# Redesigning a minibinder against a YhbY family RNA-binding protein

A glutamate projects from one of the target's helices, beside a patch of alanines and a valine, offering both a charged tip and a nonpolar stem. The target is a YhbY family RNA-binding protein from Pseudomonadota, and the binder is a helical miniprotein of 73 residues. All structures and effects on binding described here are computational predictions, not measurements.

Target sequence: MIELTIDQRKALRAEAHHLNPVASIGQNGLTPAVLKEIDGALKAHALIKVKLQGIEREVRPAMFAEICTALACAQVQHIGNILILWREKPEVEKPVAAKPTNRRTAKPKTKKQAAAALEHRRKSTR

Starting binder: SDEAIEFLLNAVAILVYAIRRAQRQGRMSESLRRHLRYYAGRLEEMLRRTRDPRRARRIRRLIREMEELLRGQ

A model of the two together, with the target as the first chain:
């Protein structure tokens, strides 16, 4: 599961407002087929709505937690019979080439080289 | 992971509390029983994989509470 900051959750809720549900959980609950469907939807869209049908409110928090635990996704919002889920699509590699610099007597590296490395990472929209 | 397991266990504890309240109010349904059986099974699977004795004790306690609710009708 993924923990969201207040600001992240707020932004995701706003983005999710216009989405239609992509999956339903009915009287059979969280079956392996339902989890597979939700996982596929998260891979395709990152941010999704799932509709609950016939699920008592007492069950919904545990069901929400189980989905997020099983699929390593975040709880964005539970409102009425809708669960809103998010999972960042995997990054293949992060640039971690921030080299240690000796700021004392070492000849300075150009700012352009450092900015370019950082710029490359940022331009990979996620 | 350990954090994900604790997250789910906390949510199951809330489920048990909420269903116990529903039972006292005469609102135990077959759907609630079905979900109790489901989560008890999930916790039994987790119990078999858990090596931490404290976590195992917590899981067993939750399973017993769920079984008591199922017997109490």
């Amino acid at each position: 599961m993924i923990e969201l900051t207040i600001d992240q959750r707020k932004a995701l809720r706003a983005e999710a407002h216009h989405l239609n549900p992509v999956a339903s959980i009915g009287q059979n609950g969280l079956t392996p087929a339902v989890l597979k469907e939700i996982d596929g939807a998260l891979k395709a869209h990152a941010l999704i709505k799932v509709k609950l049908q016939g699920i008592e409110r007492e069950v919904r928090p545990a069901m929400f937690a189980e989905i997020c635990t099983a699929l390593a996704c975040a709880q964005v919002q539970h409102i009425g019979n809708i669960l809103i889920l998010w999972r960042e699509k995997p990054e293949v590699e992060k640039p971690v080439a921030a080299k240690p610099t000796n700021r004392r007597t070492a000849k300075p590296k150009t700012k352009k080289q450092a900015a370019a490395a950082l710029e490359h990472r940022r331009k990979s929209t996620r | 992971s350990d954090e994900a397991i604790e997250f789910l266990l906390n949510a199951v504890a809330i489920l048990v509390y909420a269903i116990r309240r529903a039972q006292r109010q005469g609102r135990m349904s077959e759907s609630l029983r079905r979900h109790l059986r489901y989560y008890a099974g999930r916790l039994e699977e987790m119990l078999r994989r858990t090596r931490d004795p404290r976590r195992a004790r917590r899981i067993r306690r939750l399973i017993r509470e769920m079984e008591e609710l199922l017997r109490g009708q």

That glutamate is target E66, and binder residues L8, Y38, Y39 and R42 surround it. The binder's first helix runs from target M1 past A65 and A62 to E58, while its second also reaches the target loops around Q27 and E56. Each variant is built on the current lead, the best design so far, and compared with it.

## A4I, F7V, L8R and R34L

This variant is a far poorer predicted binder than the starting design. Binder F7 had rested on target M1, A65 and Q75, L8 on A65 and E66, and R34 had hydrogen-bonded to the Q27 backbone. No reliable pose emerges, so the damage cannot be traced to one substitution.

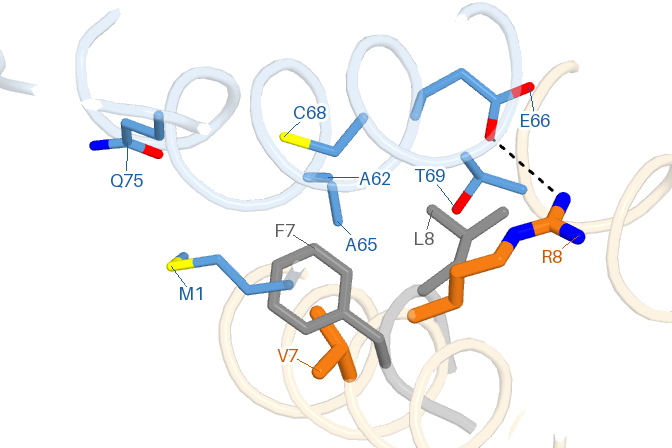
F7V and L8R near target M1, A65, E66 and Q75, with old side chains in gray, new ones in orange and target residues in blue. Each close-up shows one of several predicted models, with close polar atoms joined by dashes; the discussion ignores those that don't recur across predictions.

## A4S

A4S leaves predicted binding about the same. The alanine only grazes target M1 and T69, whereas serine hydrogen-bonds to the M1 backbone. An exposed hydrogen bond competes with water, which may be why it adds little. The lead keeps A4.

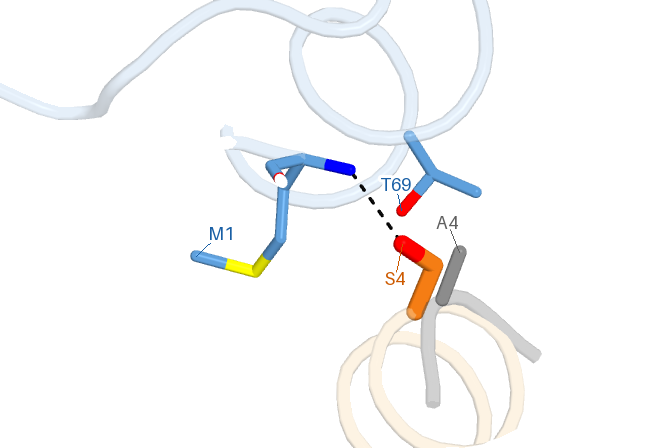
A4S beside target M1 and T69.

## Y39V

With Y39V, the design is a much poorer predicted binder. The tyrosine lies against target A62 and E66 and hydrogen-bonds to E66 and the M63 backbone. Valine, which yields no dependable pose, is probably too short to fill the ring's space.

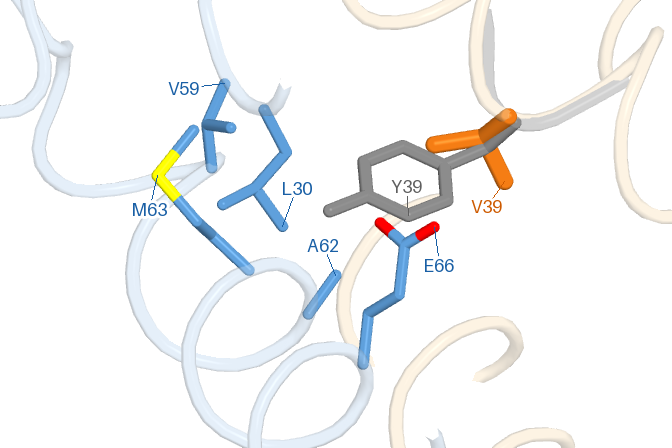
Y39V laid onto the earlier pose, near target A62, M63 and E66.

## I19K

I19K makes a far poorer predicted binder, with no trustworthy pose. The isoleucine only brushes target E58, so its contacts do not explain the loss. It may instead support the binder's own fold.

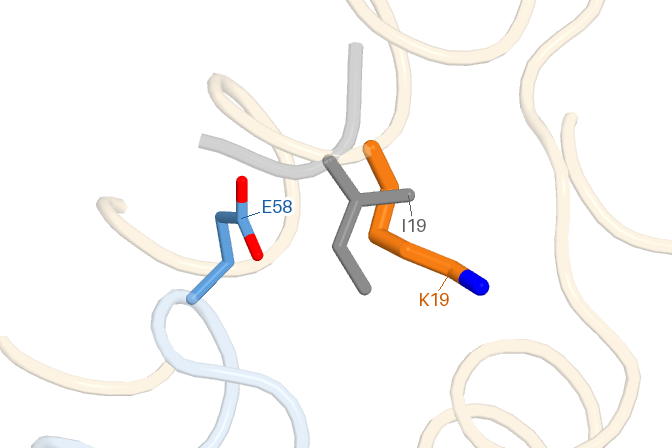
I19K near target E58.

## L8K

The L8K variant is also a much poorer predicted binder. Leucine covers target A65 and E66, but lysine moves to T69, and binder Y39 stops packing against E66. Despite the acid nearby, this spot seems to prefer a compact hydrophobic group to a positive charge.

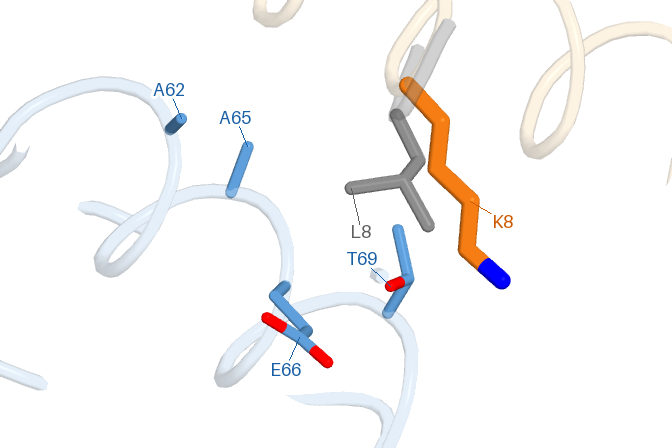
L8K among target A62, A65, E66 and T69.

## A11Y, L15M, S31E and Y38Q

Together these give a far poorer predicted binder that lacks a credible pose. Binder L15 had covered target V59 and A62, and Y38 had engaged L30 and E66. Tyrosine at 11 could crowd the target helix, and S31E replaces a hydrogen bond to target E56 with a like charge, but neither cause is isolated.

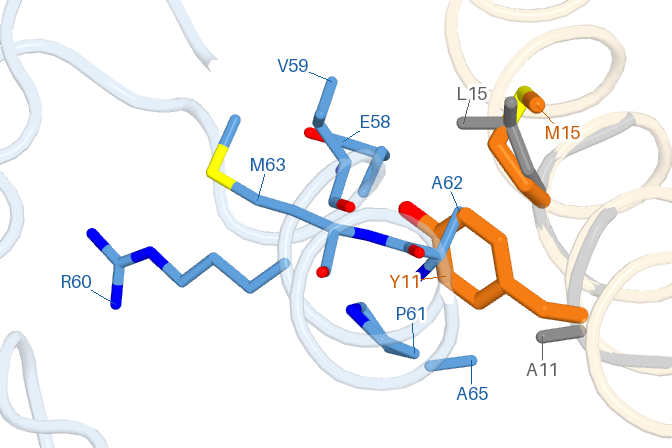
A11Y and L15M laid onto the earlier pose, near target V59, P61, A62 and A65.

## E3R, F7N, L32R and R34M

This combination is a better predicted binder and becomes the current lead. Binder R3 lies against target E3, and R32 forms a salt bridge with E58, where leucine had only leaned on E56. Binder N7 retains just the M1 contact of the old phenylalanine, while M34 exchanges a hydrogen bond to the Q27 backbone for packing on N28.

Elsewhere, binder A4, A11 and L15 settle against target M1, A62 and E58, respectively. Binder R27 loses its salt bridge to E58, and S29 and Y39 lose hydrogen bonds to E56 and E66. Placing arginines near acids plausibly helps, but the gain belongs to the set.

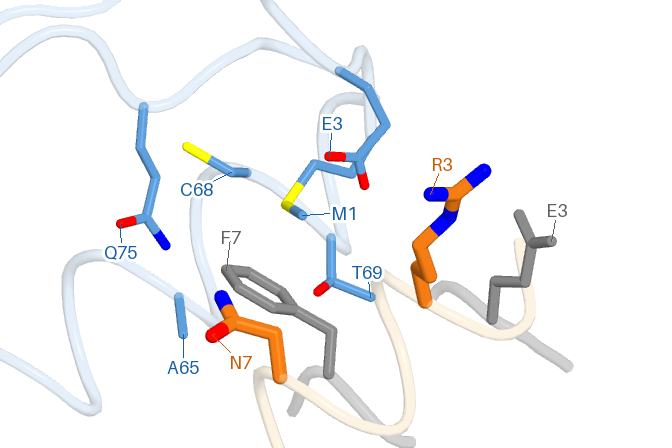
F7N and E3R near target M1, E3, A65 and Q75.

## Y39F

Y39F is a better predicted binder and is carried into the lead. Removing the hydroxyl gives up hydrogen bonds to the target backbone at A62 and M63, yet the ring still sits on A62 and E66. Taken with Y39V, this suggests that the ring is what matters, and that the hydroxyl does not repay the cost of shedding its water.

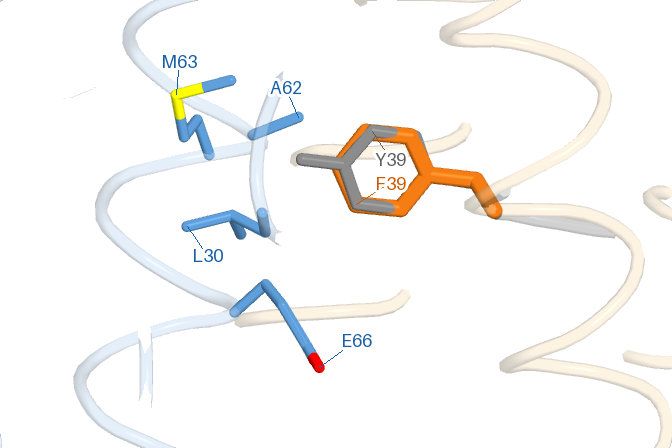
Y39F beside target L30, A62, M63 and E66.

## A4N, N7V, M34T and Y38I

The result is a far poorer predicted binder, with no reliable placement. In the lead, binder A4 and N7 touch target M1, M34 touches N28, and Y38 spans L30 and E66. The replacements at 7, 34 and 38 all branch close to the backbone, which could shorten their reach or strain the helices.

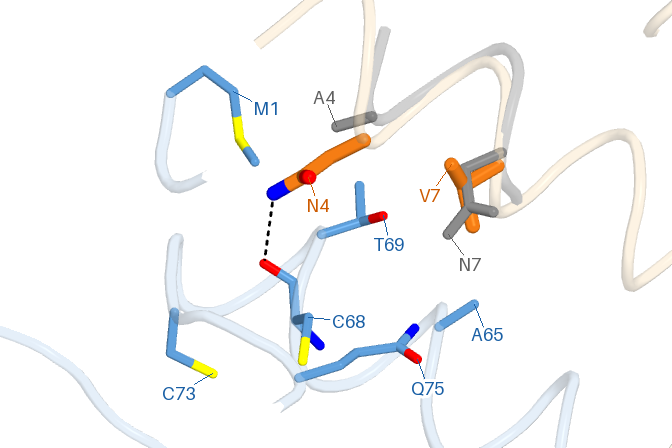
A4N and N7V near target M1, A65 and T69.

## N7L, M34Y, Y38R and F39I

These substitutions produce a much poorer predicted binder. The pose changes: binder position 7 leaves target M1 for T5 and Q8, and positions 34, 38 and 39 lose steady contact. Removing both rings beside target E66 is a plausible, unproven cause.

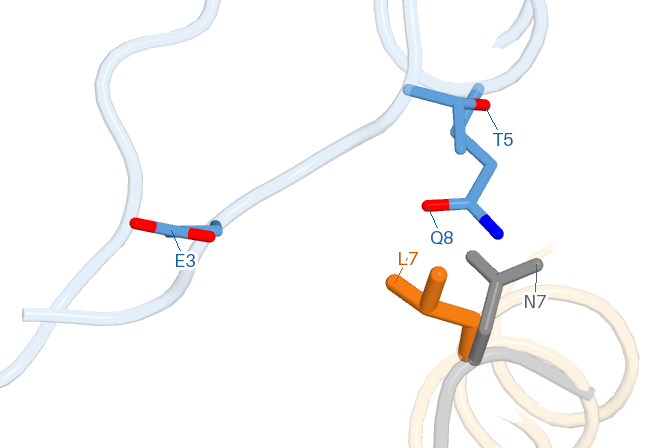
N7L near target E3, T5 and Q8, with the old binder laid onto the new pose.

## R42P

R42P alone makes a far poorer predicted binder. Arginine lies along target E66 and forms a salt bridge with it, while proline makes no lasting contact and the pose shifts. Proline also disrupts helices, so the loss may reflect backbone shape as well as charge.

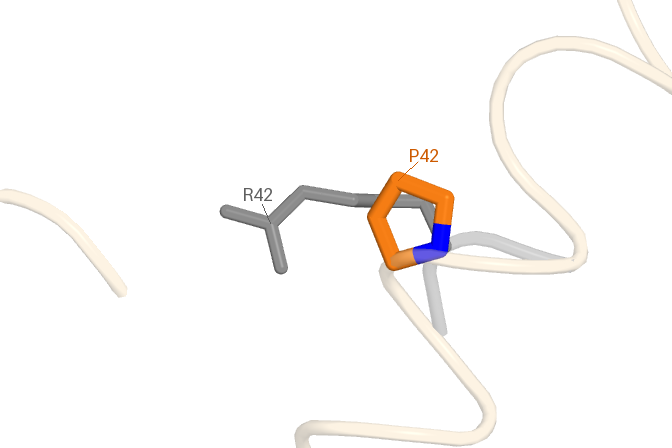
R42P with the old binder laid onto the new pose and no target residue close enough to draw.

## H35L

The design carrying H35L is a much poorer predicted binder. Histidine rests on target V59, a seemingly good partner for leucine, yet no convincing pose remains. The flat shape or polarity of the ring may matter in a way this contact does not reveal.

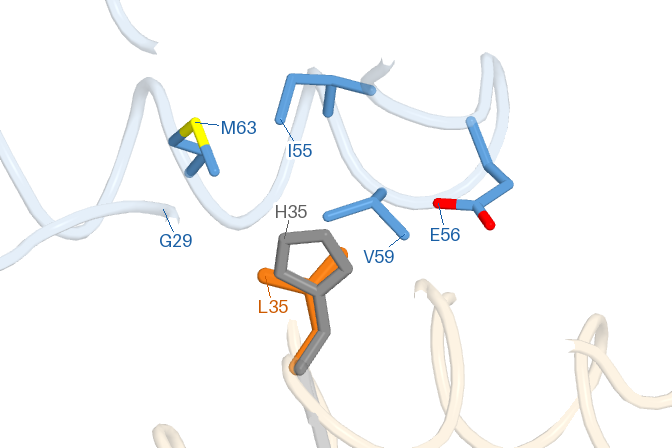
H35L laid onto the earlier pose, near target G29, I55, E56, V59 and M63.

## R3Y

As a predicted binder, R3Y is about level with the lead. The arginine, which in this lead also forms a salt bridge with target E3, gives way to a ring lying on M1 and E3. Packing may compensate for the lost charge pair. R3 stays.

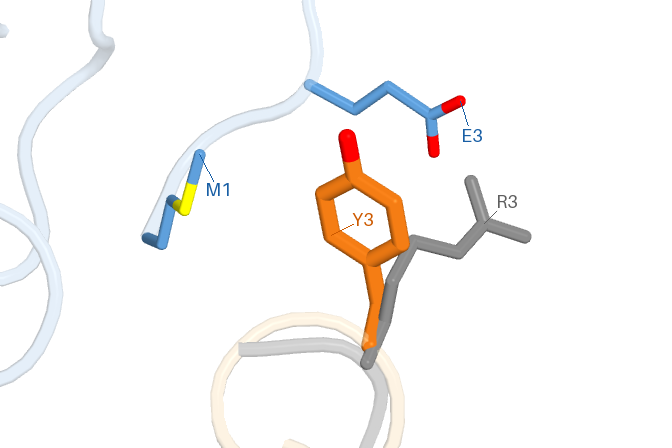
R3Y beside target M1 and E3.

## R20Q

Predicted binding is essentially unchanged by R20Q. Neither side chain holds a contact with the target, consistent with a position outside the interface. The lead retains R20.

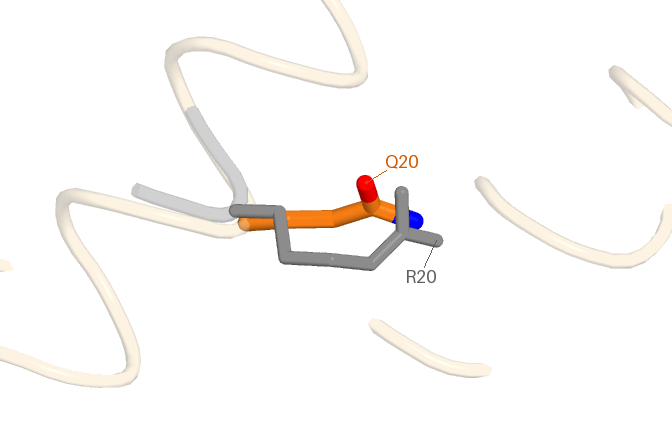
R20Q, with no target residue close enough to draw.

## S29T

S29T is a comparable predicted binder. Serine and threonine both just skim target E56 from a binder loop, so the added methyl group appears to have little to do. S29 remains.

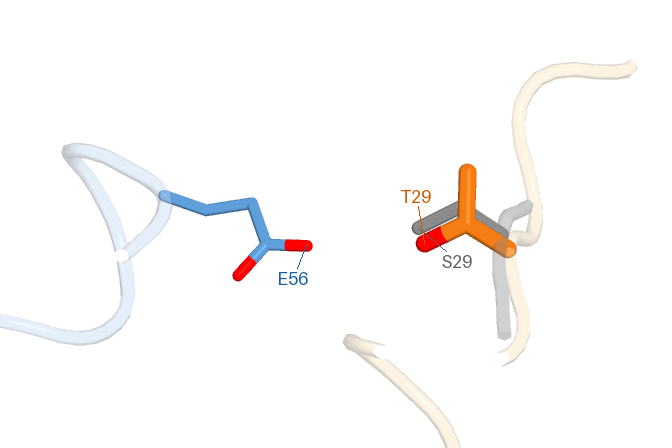
S29T near target E56.

## L8Y, A11G, A18V and Y38F

This variant is a far poorer predicted binder and docks differently. Binder position 8 moves from target A65, E66 and T69 to E56, E58 and V59, while position 18 travels from E58 to E66 and I67. Positions 11 and 38 keep only glancing contacts. Resized side chains on the first helix may no longer fit the original site.

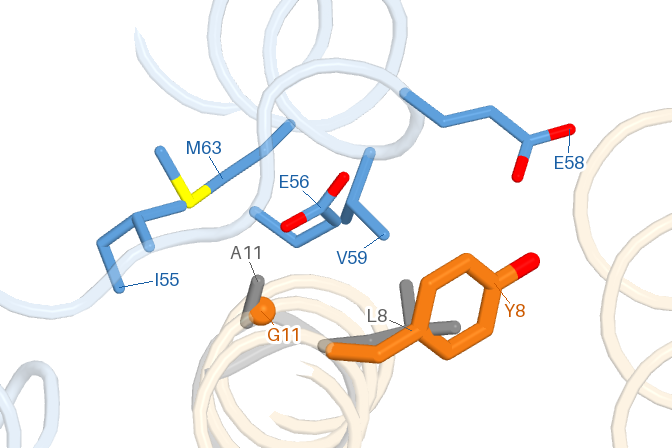
L8Y and A11G near target I55, E56, E58 and V59, with the old binder laid onto the new pose.

## L8N, A11Y, R32Y and Y38V

A much poorer predicted binder results, without a dependable pose. The set removes the binder's leucine from target A65, its arginine from E58 and its tyrosine from E66, and puts a large ring where alanine meets A62. Any of these could contribute.

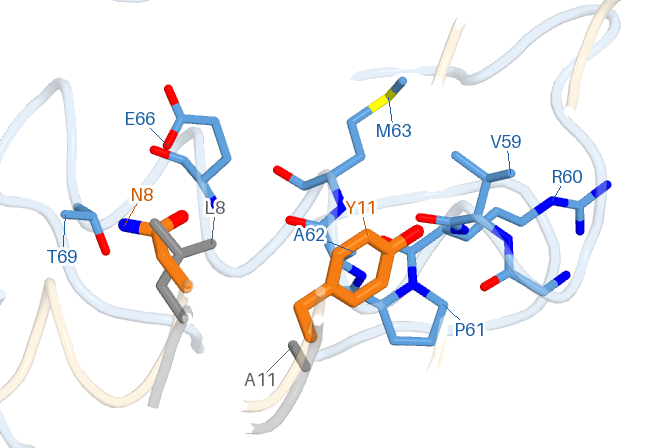
L8N and A11Y laid onto the earlier pose, near target A62, E66 and T69.

## A11S, L15F, S31G and R42D

These changes yield a far poorer predicted binder in another pose. Binder position 11 leaves target A62 to hydrogen-bond with Q8, and positions 15, 31 and 42 lose their hold on the site. Aspartate at 42 would be expected to repel target E66, though it is not tested alone.

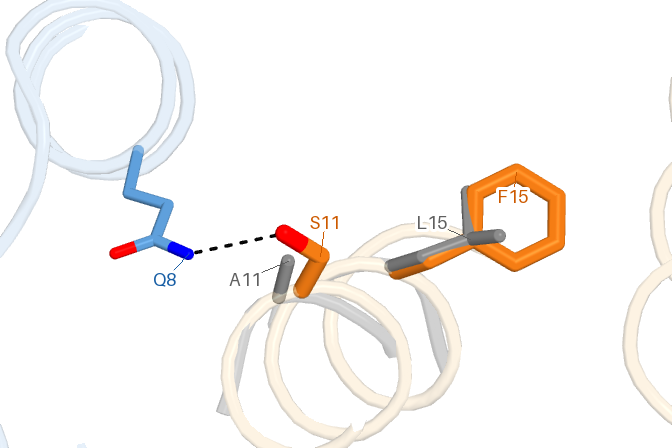
A11S and L15F with target Q8, the old binder laid onto the new pose.

## L8F, R32L, F39Y and L62I

This set is a much poorer predicted binder. Binder F8 keeps target A65 and E66 but not T69, L32 cannot form the E58 salt bridge, and I62, like the leucine before it, has no steady target contact. Binder Y39 hydrogen-bonds to the M63 backbone and E66, and R27 pairs with E58 again, but A11, S31 and M34 lose contacts. Regaining polar bonds evidently does not offset the other changes.

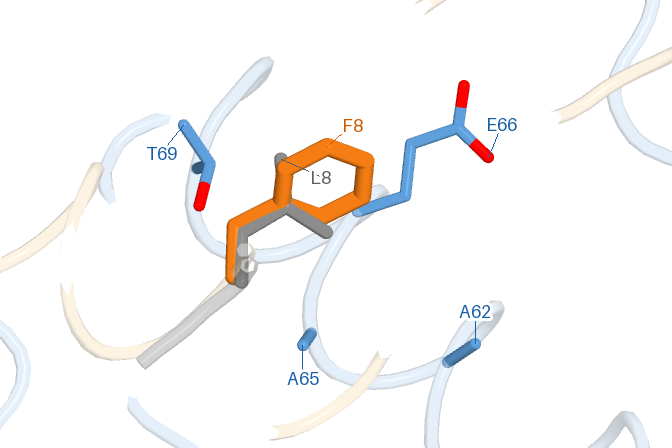
L8F among target A62, A65, E66 and T69.

## The final design

The best design carries E3R, F7N, L32R, R34M and Y39F. It is a far better predicted binder than the start, and its interface is modelled with confidence.

Final binder: SDRAIENLLNAVAILVYAIRRAQRQGRMSESRRMHLRYFAGRLEEMLRRTRDPRRARRIRRLIREMEELLRGQ

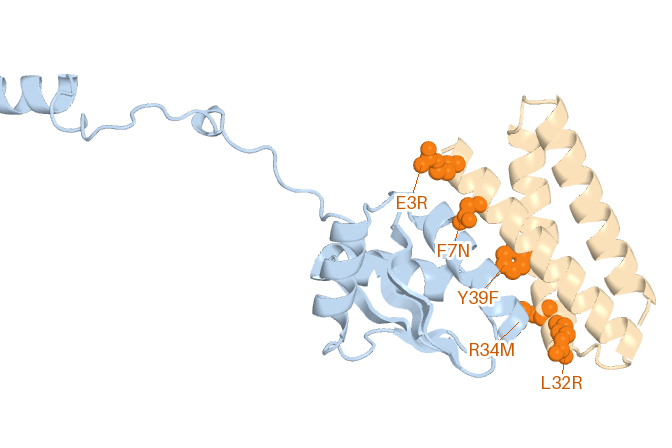
The final complex, with the target in pale blue, the binder in pale orange and side chains that differ from the start as orange spheres.

## What this target wants

The predictions favor nonpolar packing around target A62, A65 and E66, flanked by charged partners for the glutamates. Single substitutions support leucine at binder position 8, an aromatic ring at 39, preferably phenylalanine, and histidine at 35. They also favor keeping I19, perhaps for the fold, and R42 beside target E66.

Evidence from combined changes is less direct. It points to a small A11 against target A62, L15 over V59, Y38 between L30 and E66, S31 bonded to E56, and R32 paired with E58. Binder positions 3, 4, 20 and 29 tolerate the individual replacements tried.

The predictions argue against lysine at binder positions 8 or 19, leucine at 35, valine at 39 and proline at 42, and more tentatively against bulk at 11 or acids facing the target's glutamates. An extra hydrogen bond does not by itself improve predicted binding here, and preserving a close fit along the target helix appears to matter more.